A binder for this site on the Beta-Ig-H3/fasciclin protein from Leptolyngbyaceae faced a mixed chemical problem: strand edges offering backbone hydrogen bonds lay beside helices bearing both greasy leucines and charged arginines. The starting minibinder met them with one strand and three helices. All structures and binding effects described here were computed, and however plausible, none was measured.

Target sequence: MPLGTLEQLLKPENRAALRKVLTYHVVPGALESKNLRSGQVKSVEGSPVNVQVANNQVRVNDATVISTDVKASNGVIHVIDRVILPPDL

Starting binder: EDDEDTPYVPAIIAGENPEEIAKEAEKIAEKGDDKSKKPYKAAAAAAGFVSGDSEEKQDEYIDIFVDVLS

The two are predicted to dock like this:
């Protein structure tokens, strides 16, 4: 699937796939960086994201977390360096 | 046009109440400059979409997400 390019994902004909992508970026539960562990975390979309914690670095799927622990009042935001895509997109 | 913003920088949102996270992400985005606010606008759009409002609001959040990533 050539939806690996951001430009194609953003086309109007791919809005249904984009809805899945949005929900894939949301994880239920507050996962602060100090509580992140290597393993899978289920997204709101339903598919898991792979979290890897090693060498003072956190990765999610093939993305690298570049800013962690941006706190919201009942959750956290982790900034990543690329869009992550669900596996059954 | 020199708008080759790549890195488009999305965010992972982890929280129990996506509607509140969306509001907080928008506040964080207001404090940032144009480049540093993009991940928080993307987070706000994703969290807002998940909040389960109407289909019209969901389309609005998709439009925001597209704008941030384009």
């Amino acid at each position: 699937m050539p939806l690996g390019t951001l430009e194609q994902l953003l086309k109007p004909e791919n809005r249904a796939a984009l809805r899945k992508v949005l929900t894939y970026h949301v994880v239920p539960g507050a996962l602060e960086s100090k509580n992140l562990r290597s393993g899978q975390v289920k997204s709101v979309e339903g598919s898991p994201v792979n979290v890897q914690v090693a060498n003072n670095q956190v990765r999610v799927n093939d993305a690298t977390v570049i800013s962690t622990d941006v706190k919201a009042s009942n959750g956290v935001i982790h900034v990543i360096d690329r869009v992550i895509l669900p596996p059954d997109l | 046009e020199d708008d080759e913003d790549t890195p488009y920088v999305p965010a992972i949102i982890a929280g129990e109440n996506p509607e509140e996270i969306a509001k907080e992400a928008e506040k964080i985005a207001e404090k940032g400059d144009d480049k540093s606010k993009k991940p928080y606008k993307a987070a706000a759009a994703a969290a807002g979409f998940v909040s389960g409002d109407s289909e019209e609001k969901q389309d609005e959040y998709i439009d925001i997400f597209v704008d941030v990533l384009s």

Each candidate added mutations, always in the binder, to the parent, meaning the best design so far. Because mutations came in groups, explanations are inferences.

## Candidate 1

With Pro10Ala + Ile13Val + Ala14Ser, predicted binding came out stronger than for the starting design. On the binder's strand, Ser14 added a hydrogen bond to the backbone of target Leu31, plausibly a useful polar anchor. Ala10 and Val13 shed some side-chain contacts but kept their backbone bonds. This became the parent.

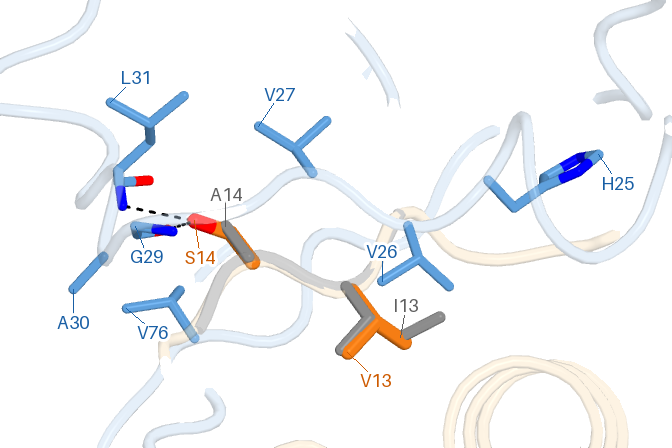
Ala14Ser and Ile13Val near target Val27 and Leu31, with old side chains gray, new ones orange and target residues blue. Each close-up shows one of several predicted models, with close polar atoms joined by dashes; the description keeps to bonds found in a majority of the models.

## Candidate 2

Ala10Ile + Ser14Ala + Val66Glu left computed binding essentially unaltered. Ile10 reached no new partners, and Ala14 gave up the serine's bond to target Leu31. In helix 3, Glu66 formed a salt bridge with target Arg15, while binder Asp59 lost one with target Arg19. Gains and losses may have cancelled, and the parent stayed.

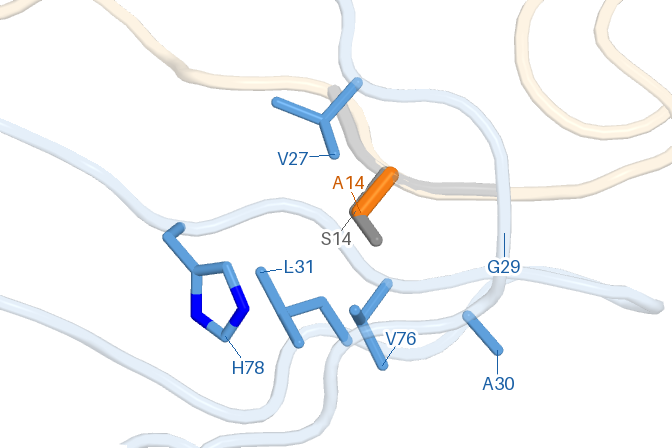
Ser14Ala beside target Ala30 and Leu31.

## Candidate 3

When Ala11Gln + Ser70Val was tried, modelled binding dropped. Gln11 pressed against target Ile77 and His78, which alanine had only grazed, perhaps crowding the paired strands. The binder's terminal residue remained peripheral. Neither mutation was kept.

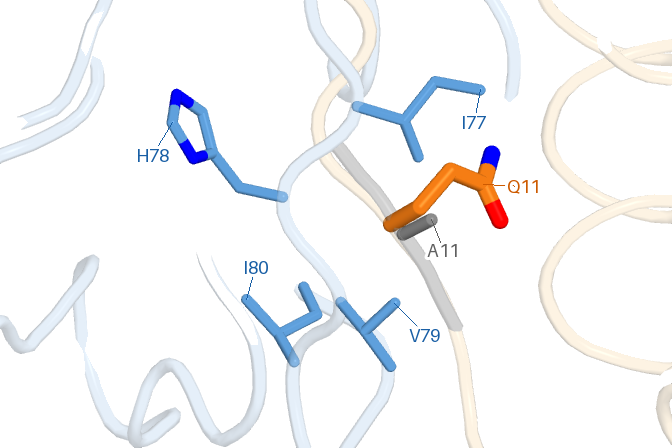
Ala11Gln beside target Ile77 and His78.

## Candidate 4

With Ala10Asn + Ser14His + Glu16Gln, predicted binding came out weaker than the parent's. All three positions lost their backbone hydrogen bonds, to target Ile80, Val76 and Asn74 respectively, and binder Gly15 lost its bond to target Val27. The strand pairing seemed to have loosened, and the parent stood.

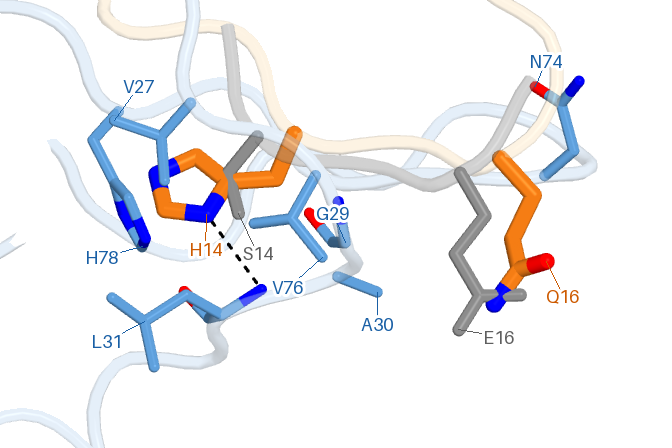
Ser14His and Glu16Gln near target Ala30, Val76 and Asn74.

## Candidate 5

Tighter binding was computed for Glu1Ser + Tyr8Gly. Binder position 1 had no steady contact either way, and the parent's Tyr8 had only brushed target Asp81. A flexible glycine may have let the loop settle, since neighboring Val9 gained a backbone bond to target Ile80. Both mutations were carried forward.

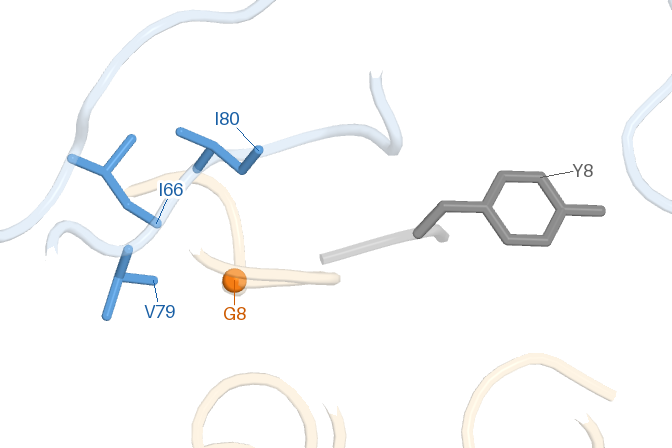
Tyr8Gly near target Ile66, Val79 and Ile80, with the old binder laid onto the new pose.

## Candidate 6

On trying Glu16Arg + Ala25Phe + Phe49Trp, modelled binding fell sharply. Arg16 gained a backbone bond to target Asn74, Phe25 reached target Ala72 and Ile77, and Trp49 kept the phenylalanine's partners. However, binder Gly15 lost target Val27, and binder Tyr40 lost target Val79. Added bulk may have displaced existing contacts; the candidate was dropped.

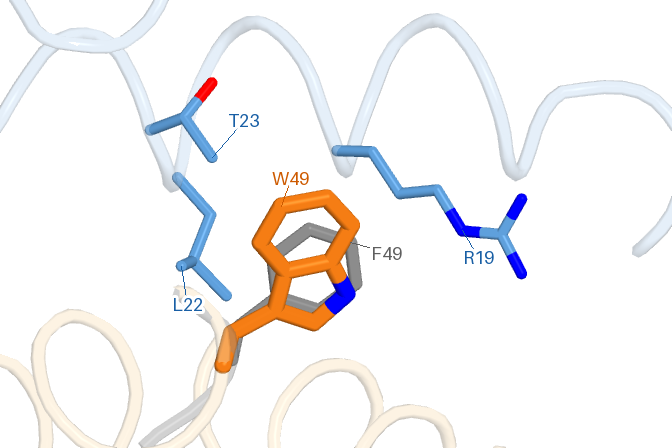
Phe49Trp against target Arg19, Leu22 and Thr23.

## Candidate 7

With Glu20Met + Ala47Phe + Phe49Val, predicted binding came out below the parent's. In helix 2, the shorter Val49 no longer reached target Thr23, and Phe47 found little to touch. Met20 had no steady partner, and binder Gly15 again lost its bond to target Val27. The parent remained.

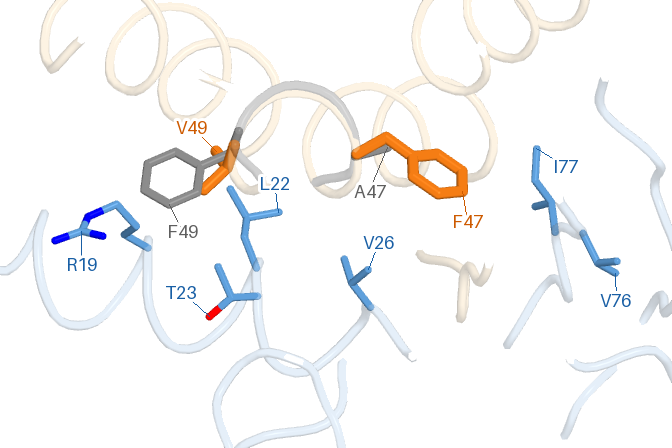
Phe49Val and Ala47Phe near target Leu22, Thr23 and Val26.

## Candidate 8

Much weaker binding was computed for Val13Ser + Ser14Leu + Asp63Val. The variant could not be placed reliably, so its contacts were unknown. It had given up a strand-favoring valine, the serine that bonded to target Leu31 and the charge that paired with target Arg15. Any of these could have mattered, and nothing was kept.

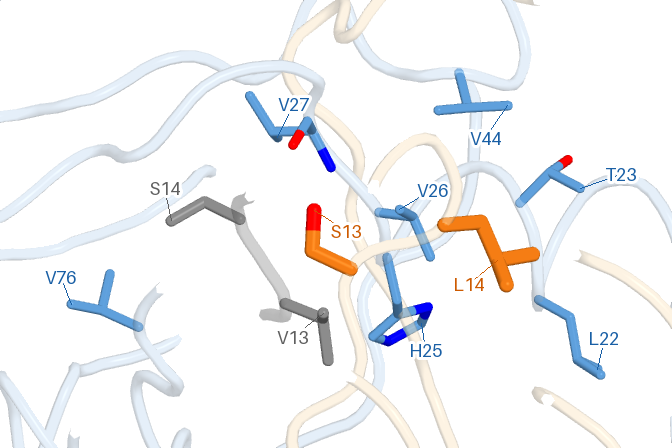
Ser14Leu and Val13Ser near target His25, Val27 and Val76, with the variant laid onto the earlier design's pose.

## Candidate 9

Glu16Met + Phe65His + Val66Ile was tried, and modelled binding declined. Phe65 had covered target Leu18, Val21 and Leu22, whereas the more polar histidine retained only Leu22, probably a poorer match for this greasy patch. Ile66 reached target Leu18 and Met16 made a backbone bond to target Asn74, but the parent prevailed.

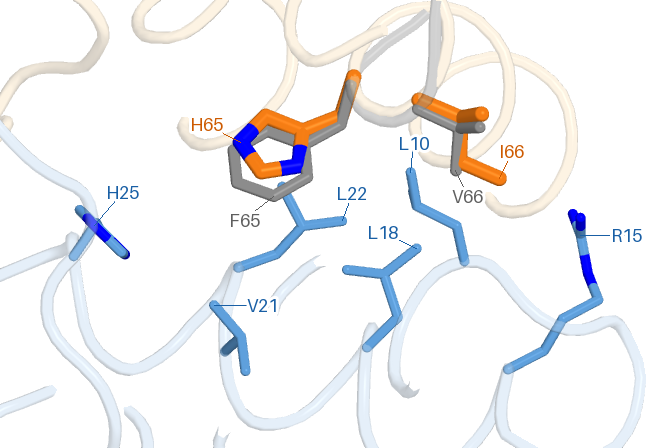
Phe65His and Val66Ile facing target Leu10, Leu18, Val21 and Leu22.

## Candidate 10

With Ala10Ile + Ala11Asn, predicted binding came out far weaker. Ile10 added contact with target His25, and Asn11 lay against target Ile77, His78 and Val79, while binder Gly15 lost its bond to target Val27. Ile10 had appeared in an earlier neutral candidate, so suspicion fell more on crowding by the polar asparagine. Both were discarded.

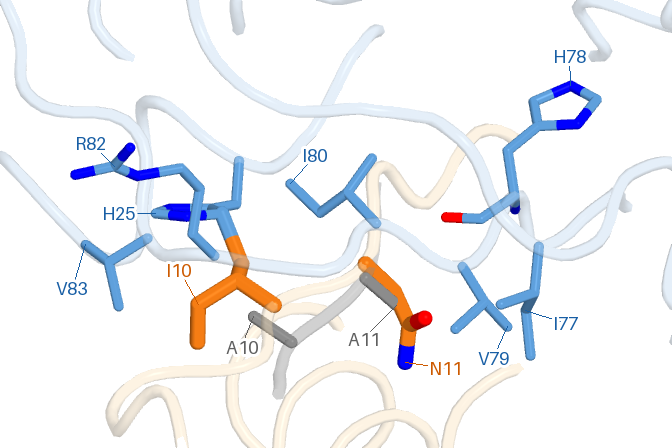
Ala10Ile and Ala11Asn near target His25, His78, Val79 and Ile80.

## Candidate 11

Considerably weaker binding was computed for Pro7Arg + Ala47Gln + Tyr61Asn. All three positions were marginal to the interface before and after, so their contacts did not explain the drop, although binder Gly15 lost its bond to target Val27. The parent was retained.

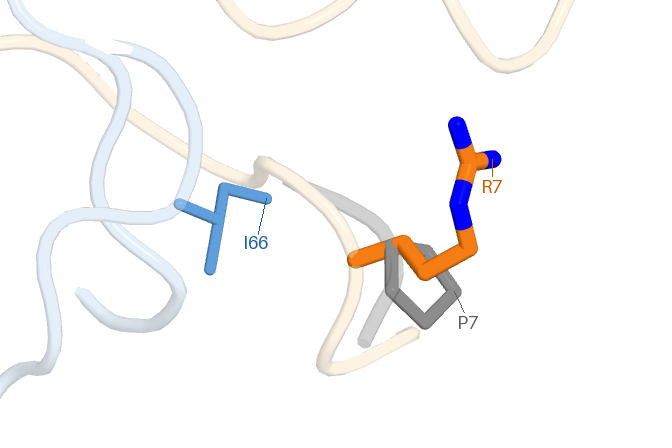
Pro7Arg near target Ile66.

## Candidate 12

When Ala10Ile + Phe49Leu + Asp59Glu was tried, modelled binding fell. Ile10 added target His25, Leu49 kept the aromatic ring's partners, and the longer Glu59 formed salt bridges with target Arg19 as well as Arg15. Binder Ile21 lost target Ile77, but the contacts gave no clear cause. The parent was unchanged.

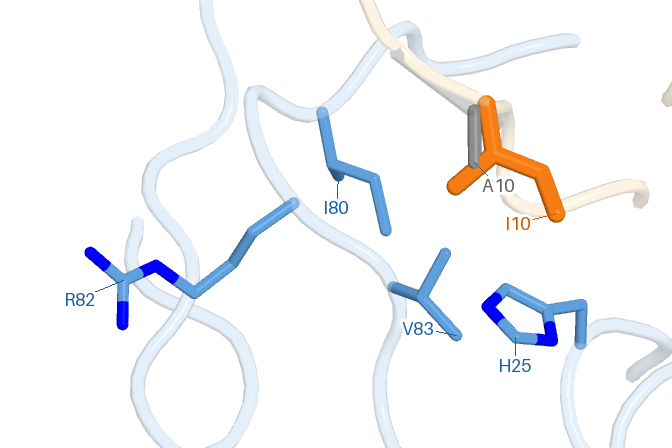
Ala10Ile near target His25, Ile80 and Val83.

## Candidate 13

With Ile62Val + Asp63Asn, predicted binding came out about equal to the parent's. In helix 3, Val62 traded target Arg19 for Leu22, and Asn63 replaced the salt bridge to target Arg15 with a hydrogen bond. A neutral partner apparently sufficed there, but the pair was not adopted.

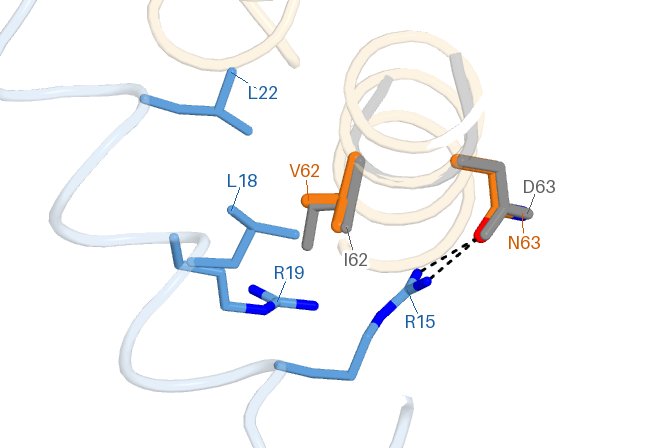
Ile62Val and Asp63Asn near target Arg15, Leu18, Arg19 and Leu22.

## Candidate 14

Essentially unchanged binding was computed for Asp2Gly + Asp5Ser. Neither position in the binder's N-terminal tail touched the target steadily, before or after, which probably made these charges dispensable. The parent stayed.

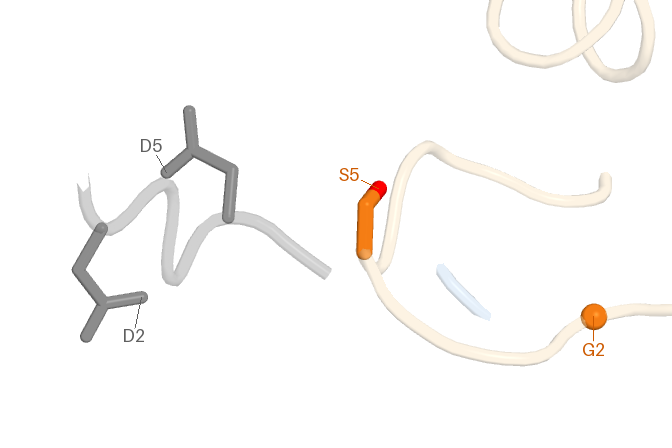
Asp2Gly and Asp5Ser, with the old binder laid onto the new pose and no target residue close enough to draw.

## Candidate 15

On trying Pro7Lys + Gly8Lys + Glu24Asp, modelled binding rose. The previously peripheral loop shifted: Lys8 touched target Leu6 and, along with binder Thr6, made backbone bonds to target Val83, while binder Val9 lost its bond to target Ile80. Lys7 lay against target Arg82 despite their like charges. In helix 1, Asp24 kept the bond to target Ser73's backbone and added one to its side chain. Either region could have supplied the gain, and this became the parent.

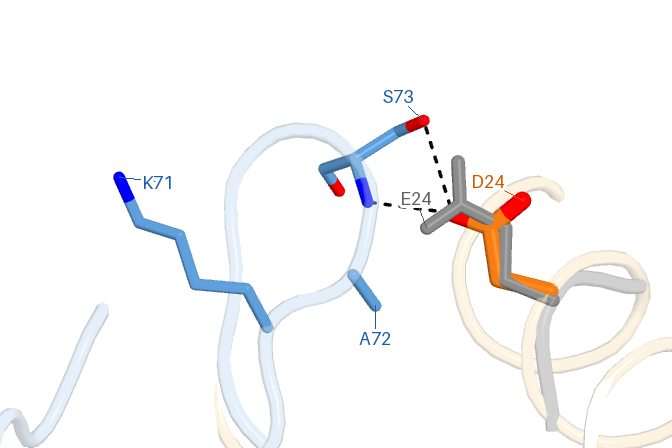
Glu24Asp beside target Ala72 and Ser73.

## Candidate 16

With Ser14Arg + Val50Trp + Asp63Thr, predicted binding came out far below the new parent's, and no dependable arrangement of the complex emerged. Ser14 had nestled among target Val27, Ala30 and Leu31, and Val50 among target Thr23, Val26 and Val44, so bulky replacements may not have fitted. Threonine also removed the charge facing target Arg15. None was kept.

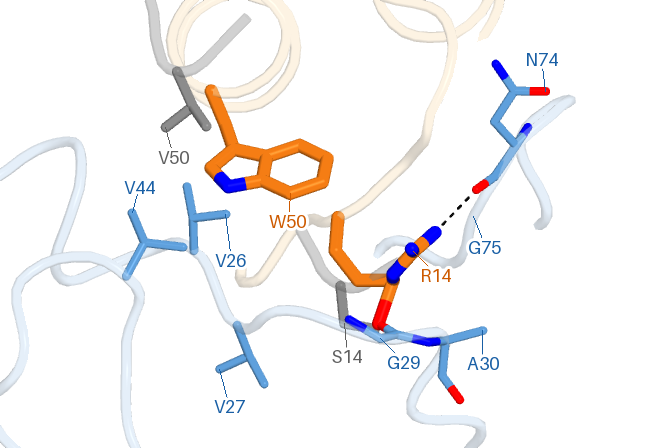
Ser14Arg and Val50Trp near target Val26, Val27, Ala30 and Val44, in an uncertain pose.

## Candidate 17

Far weaker binding was computed for Ala11Ser + Ala47Lys + Phe49Leu. Ser11 and Lys47 only skimmed the target, as the alanines had, and Leu49 kept the same partners. Binder Gly15 lost its bond to target Val27, but the mutated residues' contacts left so large a drop unexplained. The parent stood.

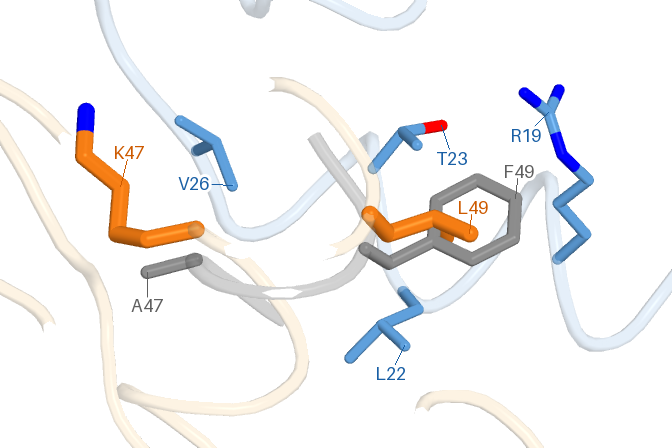
Phe49Leu and Ala47Lys near target Arg19, Leu22, Thr23 and Val26.

## Candidate 18

Ser1Lys + Ser14Gln + Gly15Tyr was tried, and modelled binding dropped steeply. Gln14 kept the bond to target Leu31 and added one to target His78, while Tyr15 gained contact with target Val26, Pro28 and Val44. Lys1 had no steady partner, and binder Lys8 lost its backbone bond to target Val83. The larger residues may have strained the strand, and they were not retained.

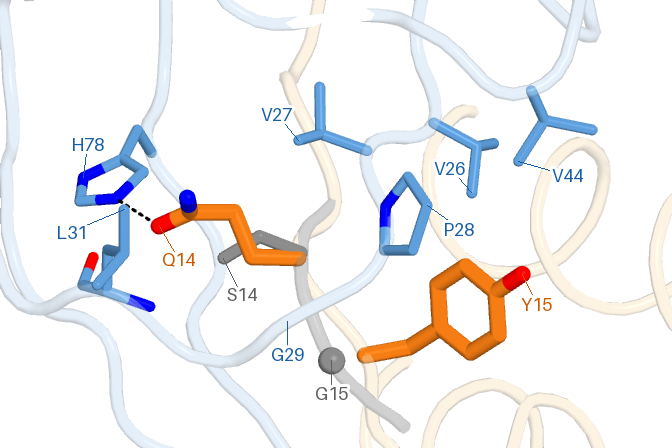
Ser14Gln and Gly15Tyr among target Val26, Pro28, Leu31, Val44 and His78.

## What the target wanted

Candidate 15 was the best overall, with a confidently modelled interface and predicted binding far stronger than at the start. It carried Glu1Ser + Pro7Lys + Tyr8Lys + Pro10Ala + Ile13Val + Ala14Ser + Glu24Asp.

Final binder: SDDEDTKKVAAIVSGENPEEIAKDAEKIAEKGDDKSKKPYKAAAAAAGFVSGDSEEKQDEYIDIFVDVLS

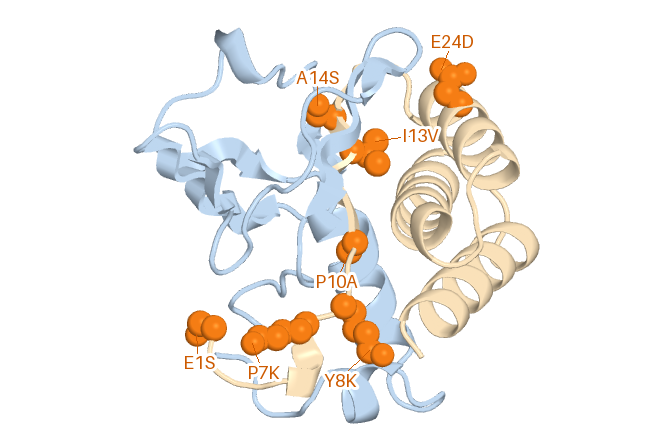
The final complex, with the target pale blue, the binder pale orange and side chains that differ from the start as orange spheres.

The predictions favored a binder strand, positions 10 to 15, paired by backbone bonds with target His25, Val27, Gly29, Val76, His78 and Ile80. It did best with alanine at 10 and 11, hydrophobic Ile12 and Val13, serine at 14 and glycine at 15. Flanking bonds came from the binder's loop to target Val83 and from Asp24 to target Ser73.

The favored helices supplied hydrophobic cover: binder Ile21 and Tyr40 over target Ile77, Phe49 and Phe65 over target Leu22, Val50 against target Val26, and Val66 and Leu69 against target Leu10. Binder Asp59 and Asp63 met the target's arginines, although asparagine was tolerated at 63.

The predictions disfavored candidates that enlarged binder position 14, replaced Ala11, Ala47 or Phe49, or lost the bond between binder Gly15 and target Val27, though no mutation was tested alone. They favored compact side chains that preserved the strand pairing over bulky ones that merely touched more of the target.